Design review of a minibinder against a Pseudonocardia SsgA family regulator

The starting design was a 77-residue minibinder, with an N-terminal strand and three helices, modelled against an SsgA family sporulation and cell division regulator from Pseudonocardia.

Target sequence: MTENTKTDSVQQDMFAVLHGQETPLLTRWTYRADDPFAVMMSIARPSGRWIDWLISRDLVDEGLTAPAGIGDVRLTPFTDDEFDVLEVKIGDDEGFASLEFDRDLIERFLDATYEIVAAGAESTVIDVEAEIEKITNSCAG

Starting binder sequence: PRVVYELDPRIFRKFQKAADEAAKELGVDLSGEFSEEELEDVLIKAAKKMGYVFDNEEYKENVYRVMKVNYLEWLNQ

Structure prediction before any mutation:
């Protein structure tokens, strides 16, 4: 239950416009320091279940200024009538869904993640685990 | 967790319209004083007008919370 060991996560709930639908989707973006290279975009279902997509943090950051990704997750920035938008296309064999986010909100989410683990410092999290093992004498193995 | 305080203007316009309609139907004056219960009733009704279906309490609470934070921020503008 307790998350006492670390407060090293950030979660941001925000709505997305789903292309072709009038009802906005509730999404939840999550970053955890113990998985420092990835963010999770979760899409809420009325059932109470979430559909999770793991996305590279670097890919999201790249997508804020230029089209990024060529696979299951593709990000495209654009401006629509003075609104800065990030389009996130997610897909599989059945097709792609296009979710549109306020780009400023995605930037704020990334900024919050960088306050936890700075860009380029992701390997430092891994090094901490190695140092802990040295302290516990685990390295004798 | 961090709650987002600004809405996409395209979503915000739909939300504002739905909230105004819901408040009118419920007899709640959002420009005046209202209770937490009255605000909740208005925003849940507004969400239903926007097409949300609330069969699950956790889903309902999550949608309501984000809508509530954003609506209150709008009122303070």

The binder's strand ran alongside the target strand bearing Val10, Gln11 and Gln12. Binder Leu7, Ile11, Tyr52, Val63, Val66 and Met67 gathered around target Phe15, while binder Asn56 and Tyr59 lay against the target stretch from Ala44 to Gly48. Salt bridges joined binder Glu6 to target Arg108, and binder Arg10 to target Asp80 and Glu100.

All structures and binding changes described here were predicted by computation, not observed. Each design made substitutions in the parent sequence, meaning the best binder up to that point, and was compared with it.

Design 1. Tyr52Met replaced a binder loop residue that touched target Phe15, Thr23 and Pro24 and hydrogen bonded to the Pro24 backbone. The substitution was predicted to impair binding. Methionine still reached Phe15 and Pro24 but lost Thr23 and the hydrogen bond, and new backbone bonds to target Pro46 did not compensate. A flexible chain probably covered this patch less well than a ring.

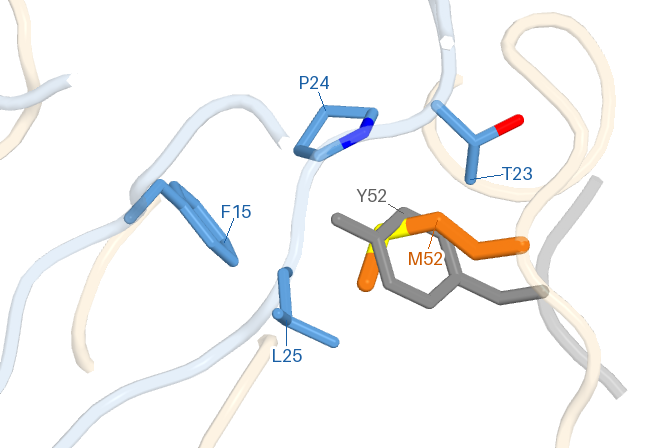
Tyr52Met, with the old side chain in gray, the new one in orange, and target Phe15, Thr23, Pro24 and Leu25 in blue. Each close-up shows one of several predicted models, with close polar atoms joined by dashes; the text goes by what most predictions agree on, which may be fewer bonds.

Design 2. Ile11Leu and Tyr52Arg were made together. Binder Ile11, in the first helix, touched target Val17 and shared target Phe15 and Pro24 with Tyr52. Computed binding went down sharply. The binder could not be placed reliably, so no new contacts could be assigned. A charge entering a nonpolar patch was a plausible cause, but altered branching at position 11 could also have contributed.

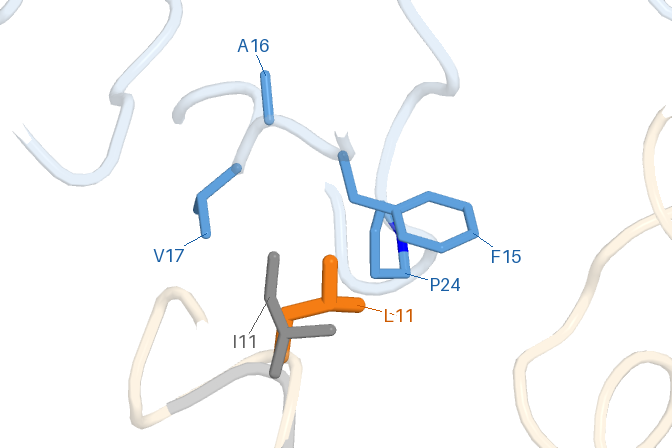
Ile11Leu, laid onto the earlier design's pose, with target Phe15, Val17 and Pro24.

Design 3. Tyr52Phe removed the hydroxyl from the ring that rested against target Phe15, Thr23 and Pro24. This design came out ahead in the prediction and became the parent sequence. Phenylalanine preserved that packing without the hydrogen bond, while binder Arg10 gained contact with target Val85 and binder Tyr59 with target Leu26. The ring therefore seemed to be the useful part, and the hydroxyl may not have repaid the cost of shedding water.

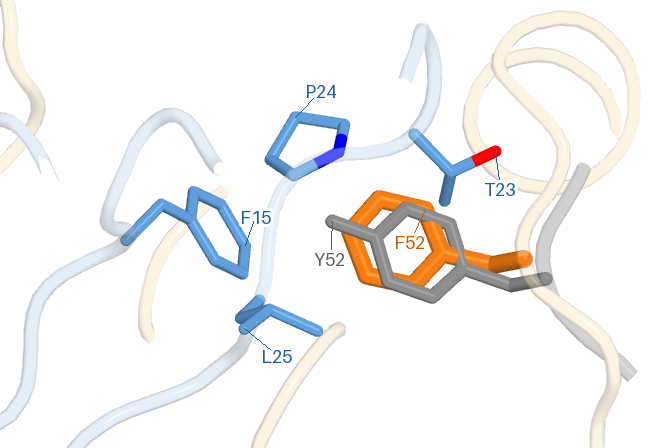
Tyr52Phe beside target Phe15, Thr23 and Pro24.

Design 4. Glu6Asp shortened a binder strand residue that, in the new parent sequence, touched target Gln12 and Leu105, made a backbone hydrogen bond with Asp13 and formed a salt bridge with Arg108. The change was predicted to be deleterious. Aspartate lost these interactions and met target Phe15 instead, suggesting that a negative charge needed glutamate's reach to be useful here.

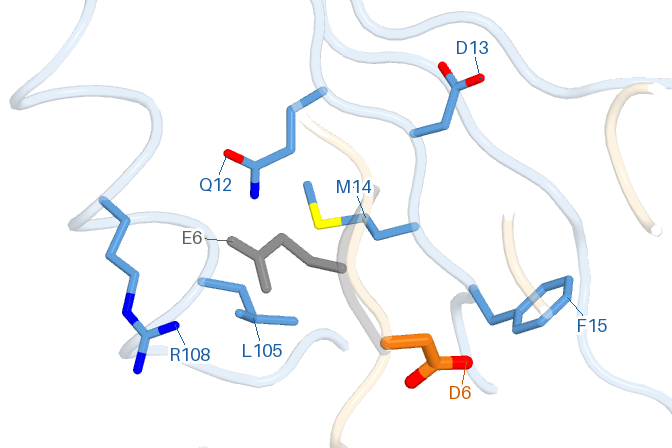
Glu6Asp with target Gln12, Asp13, Phe15, Leu105 and Arg108.

Design 5. Glu6Gln neutralized the partner of target Arg108, and Met50Gln replaced a second-helix residue lying against target Pro24. The result was expected to be a weaker binder. Gln6 only grazed target Asp102 and Leu105, and Gln50 kept its backbone bond to target Thr23 but left Pro24. Binder Arg2 also lost its links to target Ser9 and Glu115. Either the missing charge or the reduced nonpolar contact could have been responsible.

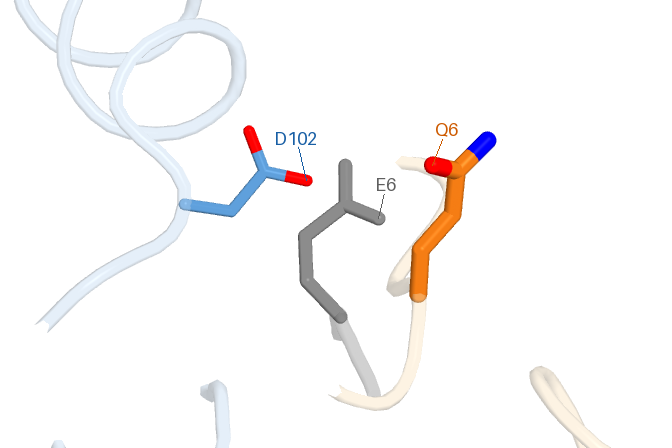
Glu6Gln near target Asp102, with the old binder laid onto the new pose.

Design 6. Pro9Lys changed a first-helix residue touching target Phe83 and Asp102, and Gly51Leu changed a loop residue that skimmed target Thr23. The pair came out far behind in the prediction. Lys9 retained only Phe83, the Leu51 backbone bonded to Thr23, and binder Arg2 lost its strand pairing and salt bridge. Proline and glycine both have unusual backbone preferences, so either replacement might have disturbed the binder's shape.

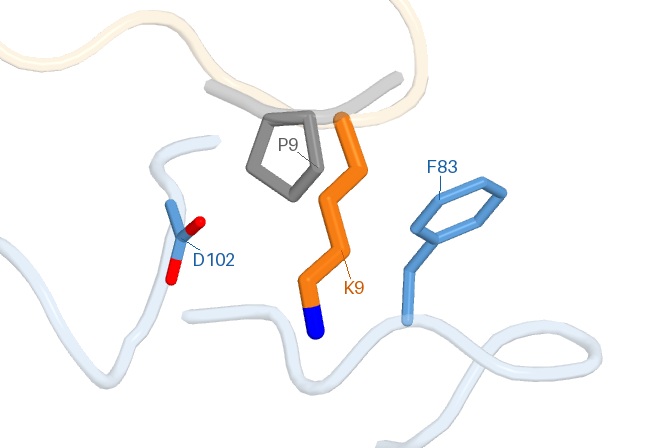
Pro9Lys with target Phe83 and Asp102.

Design 7. Asp55Leu put a nonpolar side chain at a binder loop position in faint contact with target Pro46. It was predicted to impair binding greatly. Leucine settled against Pro46 and formed a backbone hydrogen bond with it, but the binder shifted, and its strand lost contacts with target Ser9, Gln11 and Glu115. The local gain apparently came at the strand's expense.

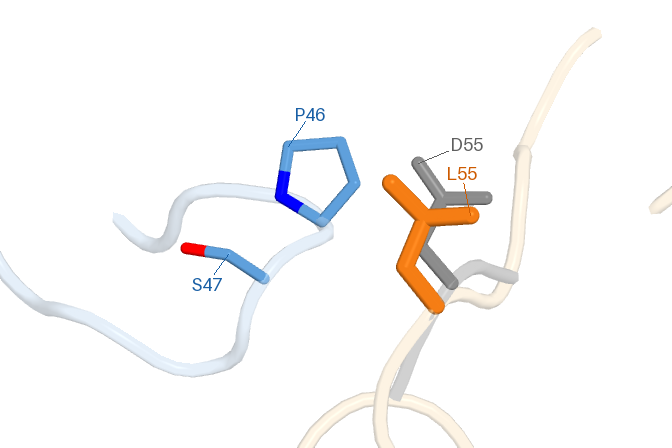
Asp55Leu beside target Pro46 and Ser47.

Design 8. Val66Tyr enlarged a third-helix residue that sat against target Asp13 and Phe15. Computed binding dropped steeply. Tyrosine additionally reached target Met14 and Leu26, yet binder Val4 lost its backbone hydrogen bonds to target Gln11 and Asp13. The larger side chain may have wedged the paired strands apart.

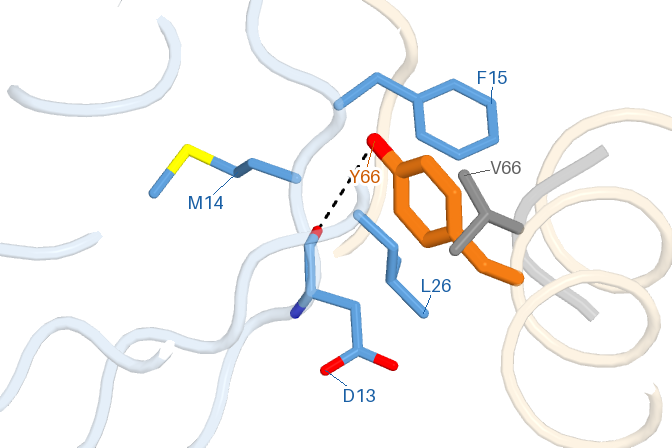
Val66Tyr among target Asp13, Met14, Phe15 and Leu26.

Design 9. Arg2Tyr altered a binder strand residue whose backbone paired with target Ser9 and Gln11, and which also touched Val10 and formed a salt bridge with Glu115. The design came out behind in the prediction. Tyrosine kept only a glancing contact with Gln11, and binder Glu6 and Leu7 lost contacts too. Removing the charge pair may have loosened the strand.

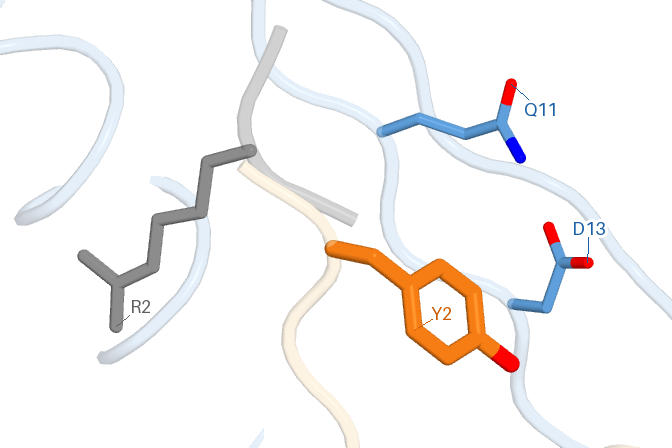
Arg2Tyr near target Gln11 and Asp13, with the old binder laid onto the new pose.

Design 10. Tyr5Phe changed a strand residue resting on target Asp13, and Asn62Trp changed a third-helix residue that lightly brushed target Leu26, Arg28 and Trp50. Together they were predicted to be strongly deleterious. The new tryptophan lay against target Gly48 and Trp50, but Phe5 scarcely reached Asp13, and binder Val4 lost its backbone bond to that residue. Bulk at position 62 may have displaced the strand, although the lost hydroxyl could not be excluded.

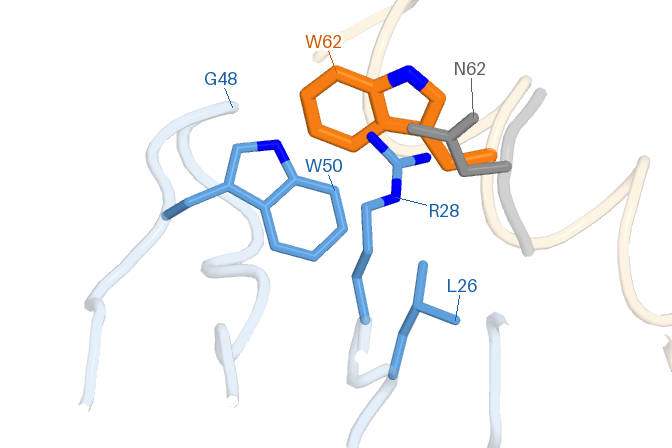
Asn62Trp with target Leu26, Arg28, Gly48 and Trp50.

Design 11. Ile11Phe enlarged the side chain facing target Phe15, Val17 and Pro24, while Asn62Tyr enlarged the one near target Leu26, Arg28 and Trp50. This was expected to be a much weaker binder. Phe11 kept the same partners, and Tyr62 hydrogen bonded to target Asp13 and touched Leu26, Ala44 and Trp50. Despite further gains elsewhere, binder Val3, Val4 and Tyr5 lost contacts. Crowding from position 62 again seemed possible, but neither substitution was tested alone.

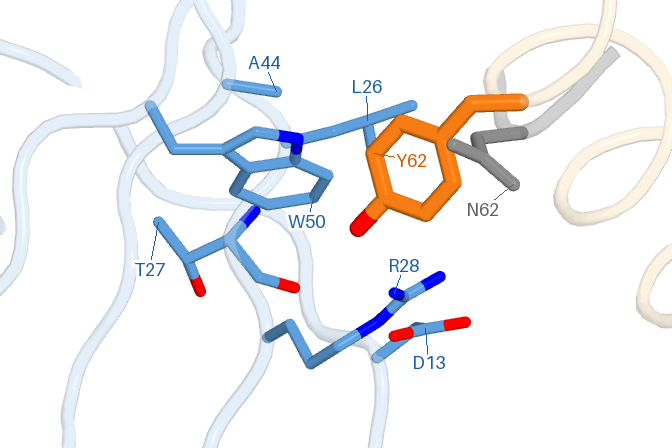
Asn62Tyr with target Asp13, Leu26, Arg28, Ala44 and Trp50.

Design 12. Glu6Met put an uncharged chain of similar length in place of the glutamate that met target Gln12, Asp13, Leu105 and Arg108. Computed binding went down. Methionine preserved the local packing and backbone hydrogen bond but could not form the Arg108 salt bridge. This pointed to the charge as valuable, although binder Val3 and Arg10 also lost some packing.

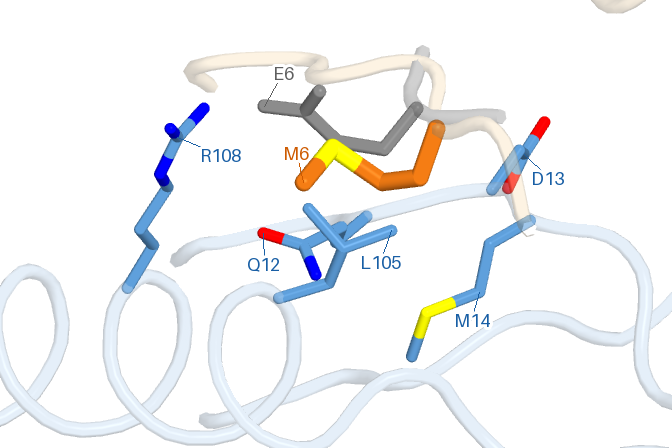
Glu6Met with target Gln12, Asp13, Leu105 and Arg108.

Design 13. Glu6Phe placed a ring at the same strand position, next to target Gln12, Leu105 and Arg108. It was predicted to impair binding. The phenylalanine contacted target Phe15 and kept none of glutamate's interactions, including the backbone bond to target Asp13. Aromatic contact seemed a poor exchange for the charge pair and strand pairing.

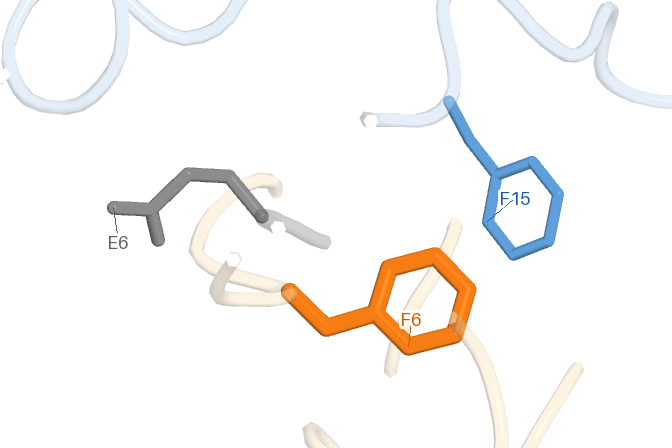
Glu6Phe near target Phe15, with the old binder laid onto the new pose.

Design 14. Lys14Tyr changed a first-helix residue with no consistent target contact, and Asn56Glu changed a loop residue that touched target Ser47 and Gly48 and hydrogen bonded to the Ser47 backbone. The design fell far behind in the prediction. Tyr14 found no regular partner, Glu56 kept the packing without the bond, and binder Asp8 lost its bond to target Asp102. Glutamate cannot donate a hydrogen bond as asparagine can, which may explain part of the loss.

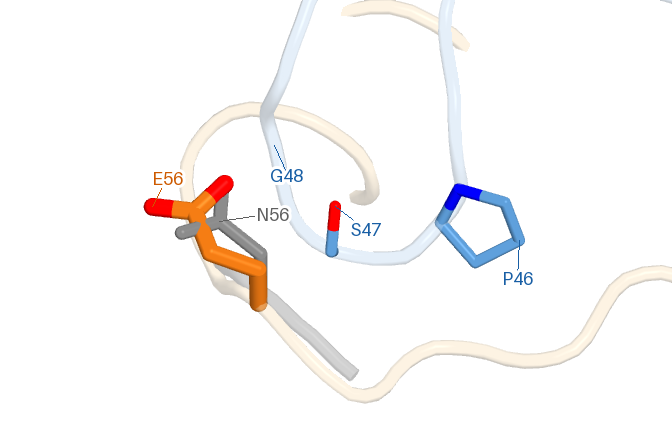
Asn56Glu beside target Pro46, Ser47 and Gly48.

Design 15. Arg13Glu reversed a first-helix charge at the edge of target Phe83, and Met50Leu replaced the side chain resting on target Pro24. The combination was predicted to be deleterious. Glu13 made no lasting contact, while Leu50 kept the backbone bond to target Thr23 but lost Pro24. Leucine's shorter reach, or an added negative charge near the target's acidic Asp80 and Glu82, could have accounted for this.

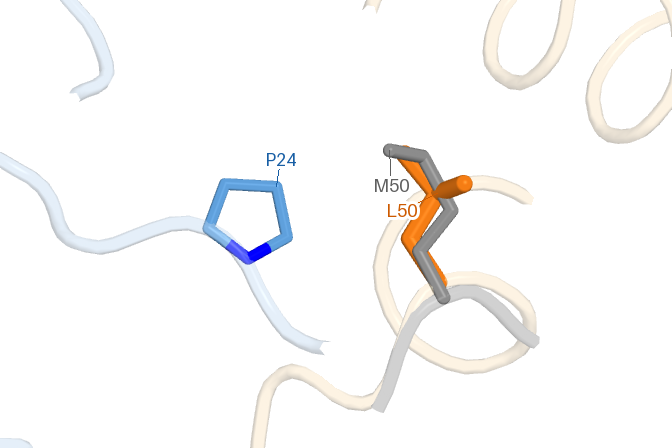
Met50Leu beside target Pro24.

Design 16. Val4Tyr enlarged a strand residue that touched target Gln12 and paired through its backbone with Gln11 and Asp13, and Ala23Gly changed a first-helix residue without steady contact. The design was predicted to improve binding, and both substitutions entered the parent sequence. Tyr4 kept valine's interactions and added target Val10, while binder Arg13 gained a salt bridge with target Glu82. Gly23 remained unengaged, so broader coverage by tyrosine was the likelier explanation, though it was not isolated.

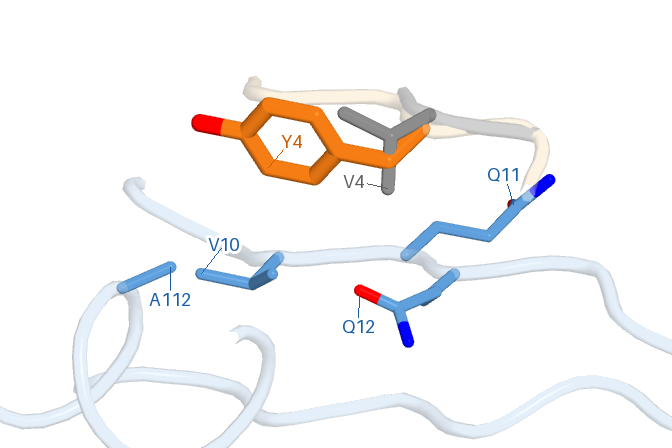
Val4Tyr with target Val10, Gln11, Gln12 and Ala112.

Design 17. Arg2Phe replaced the arginine that paired with the target backbone at Ser9 and Gln11 and bridged to Glu115. The result was expected to be a weaker binder. Phenylalanine maintained the backbone bonds and touched target Val10, but the salt bridge was gone. With the pairing intact, the missing charge appeared to be the main cost.

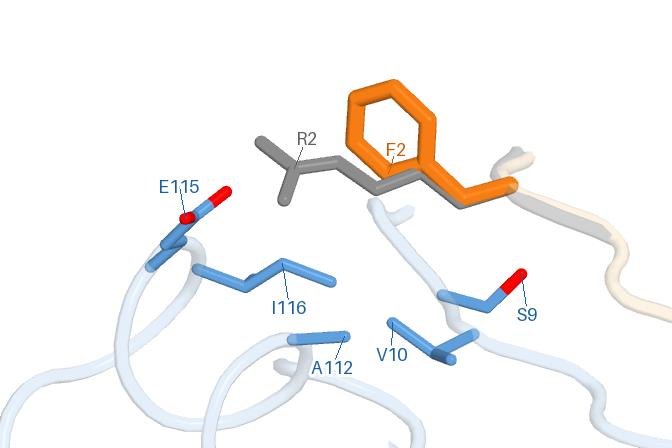
Arg2Phe with target Ser9, Val10, Glu115 and Ile116.

Design 18. Asp8Lys reversed the charge of a loop residue that bonded to the backbone of target Asp102 despite their like charges, and Asn56Tyr replaced the residue holding target Pro46, Ser47 and Gly48. Computed binding went down by a large margin. The binder adopted a different pose, in which Lys8 touched target Val17 and formed a salt bridge with Glu100, while Tyr56 only brushed Pro46. Lost hydrogen bonds at either site may have outweighed the new charge pair.

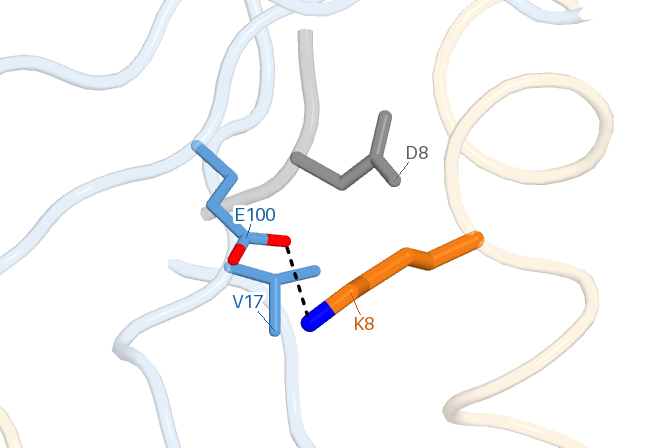
Asp8Lys near target Val17 and Glu100, with the old binder laid onto the new pose.

The best design overall was design 16, carrying Val4Tyr, Ala23Gly and Tyr52Phe. It was predicted to bind better than the starting design, and its interface was modelled with confidence.

Final binder sequence: PRVYYELDPRIFRKFQKAADEAGKELGVDLSGEFSEEELEDVLIKAAKKMGFVFDNEEYKENVYRVMKVNYLEWLNQ

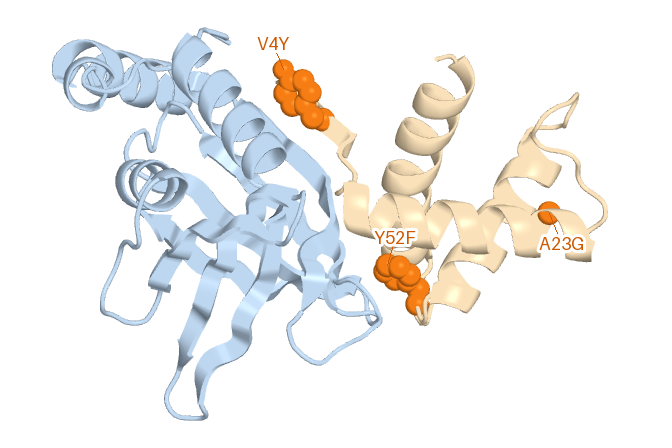
The final complex, with the target in pale blue, the binder in pale orange, and side chains that differ from the start as orange spheres.

For this target, the predictions favored a binder strand paired with the target from Ser9 to Asp13 and supported by complementary charges: binder Arg2 for target Glu115, and binder Glu6 for target Arg108. Every replacement tried at those two positions came out behind. Between them, position 4 accommodated a tyrosine covering target Val10 and Gln12.

The predictions also favored a nonpolar cluster over target Phe15 and Pro24, with phenylalanine preferred to tyrosine or methionine at binder position 52 and compact valine preferred to tyrosine at 66. The best design retained binder Ile11 and Met50 in that cluster, Asp8 and Asn56 as hydrogen bonding partners for the target backbone, and Arg10 and Arg13 opposite target Glu100 and Glu82, although none of these was tested alone.

The changes to avoid were leucine at binder position 55, tyrosine at 66 and, on the less certain evidence of paired substitutions, large rings at 62 or replacement of Pro9 and Gly51. These designs gained local contacts while losing part of the strand pairing, so the predictions favored extra packing only where the strand and its salt bridges stayed in place.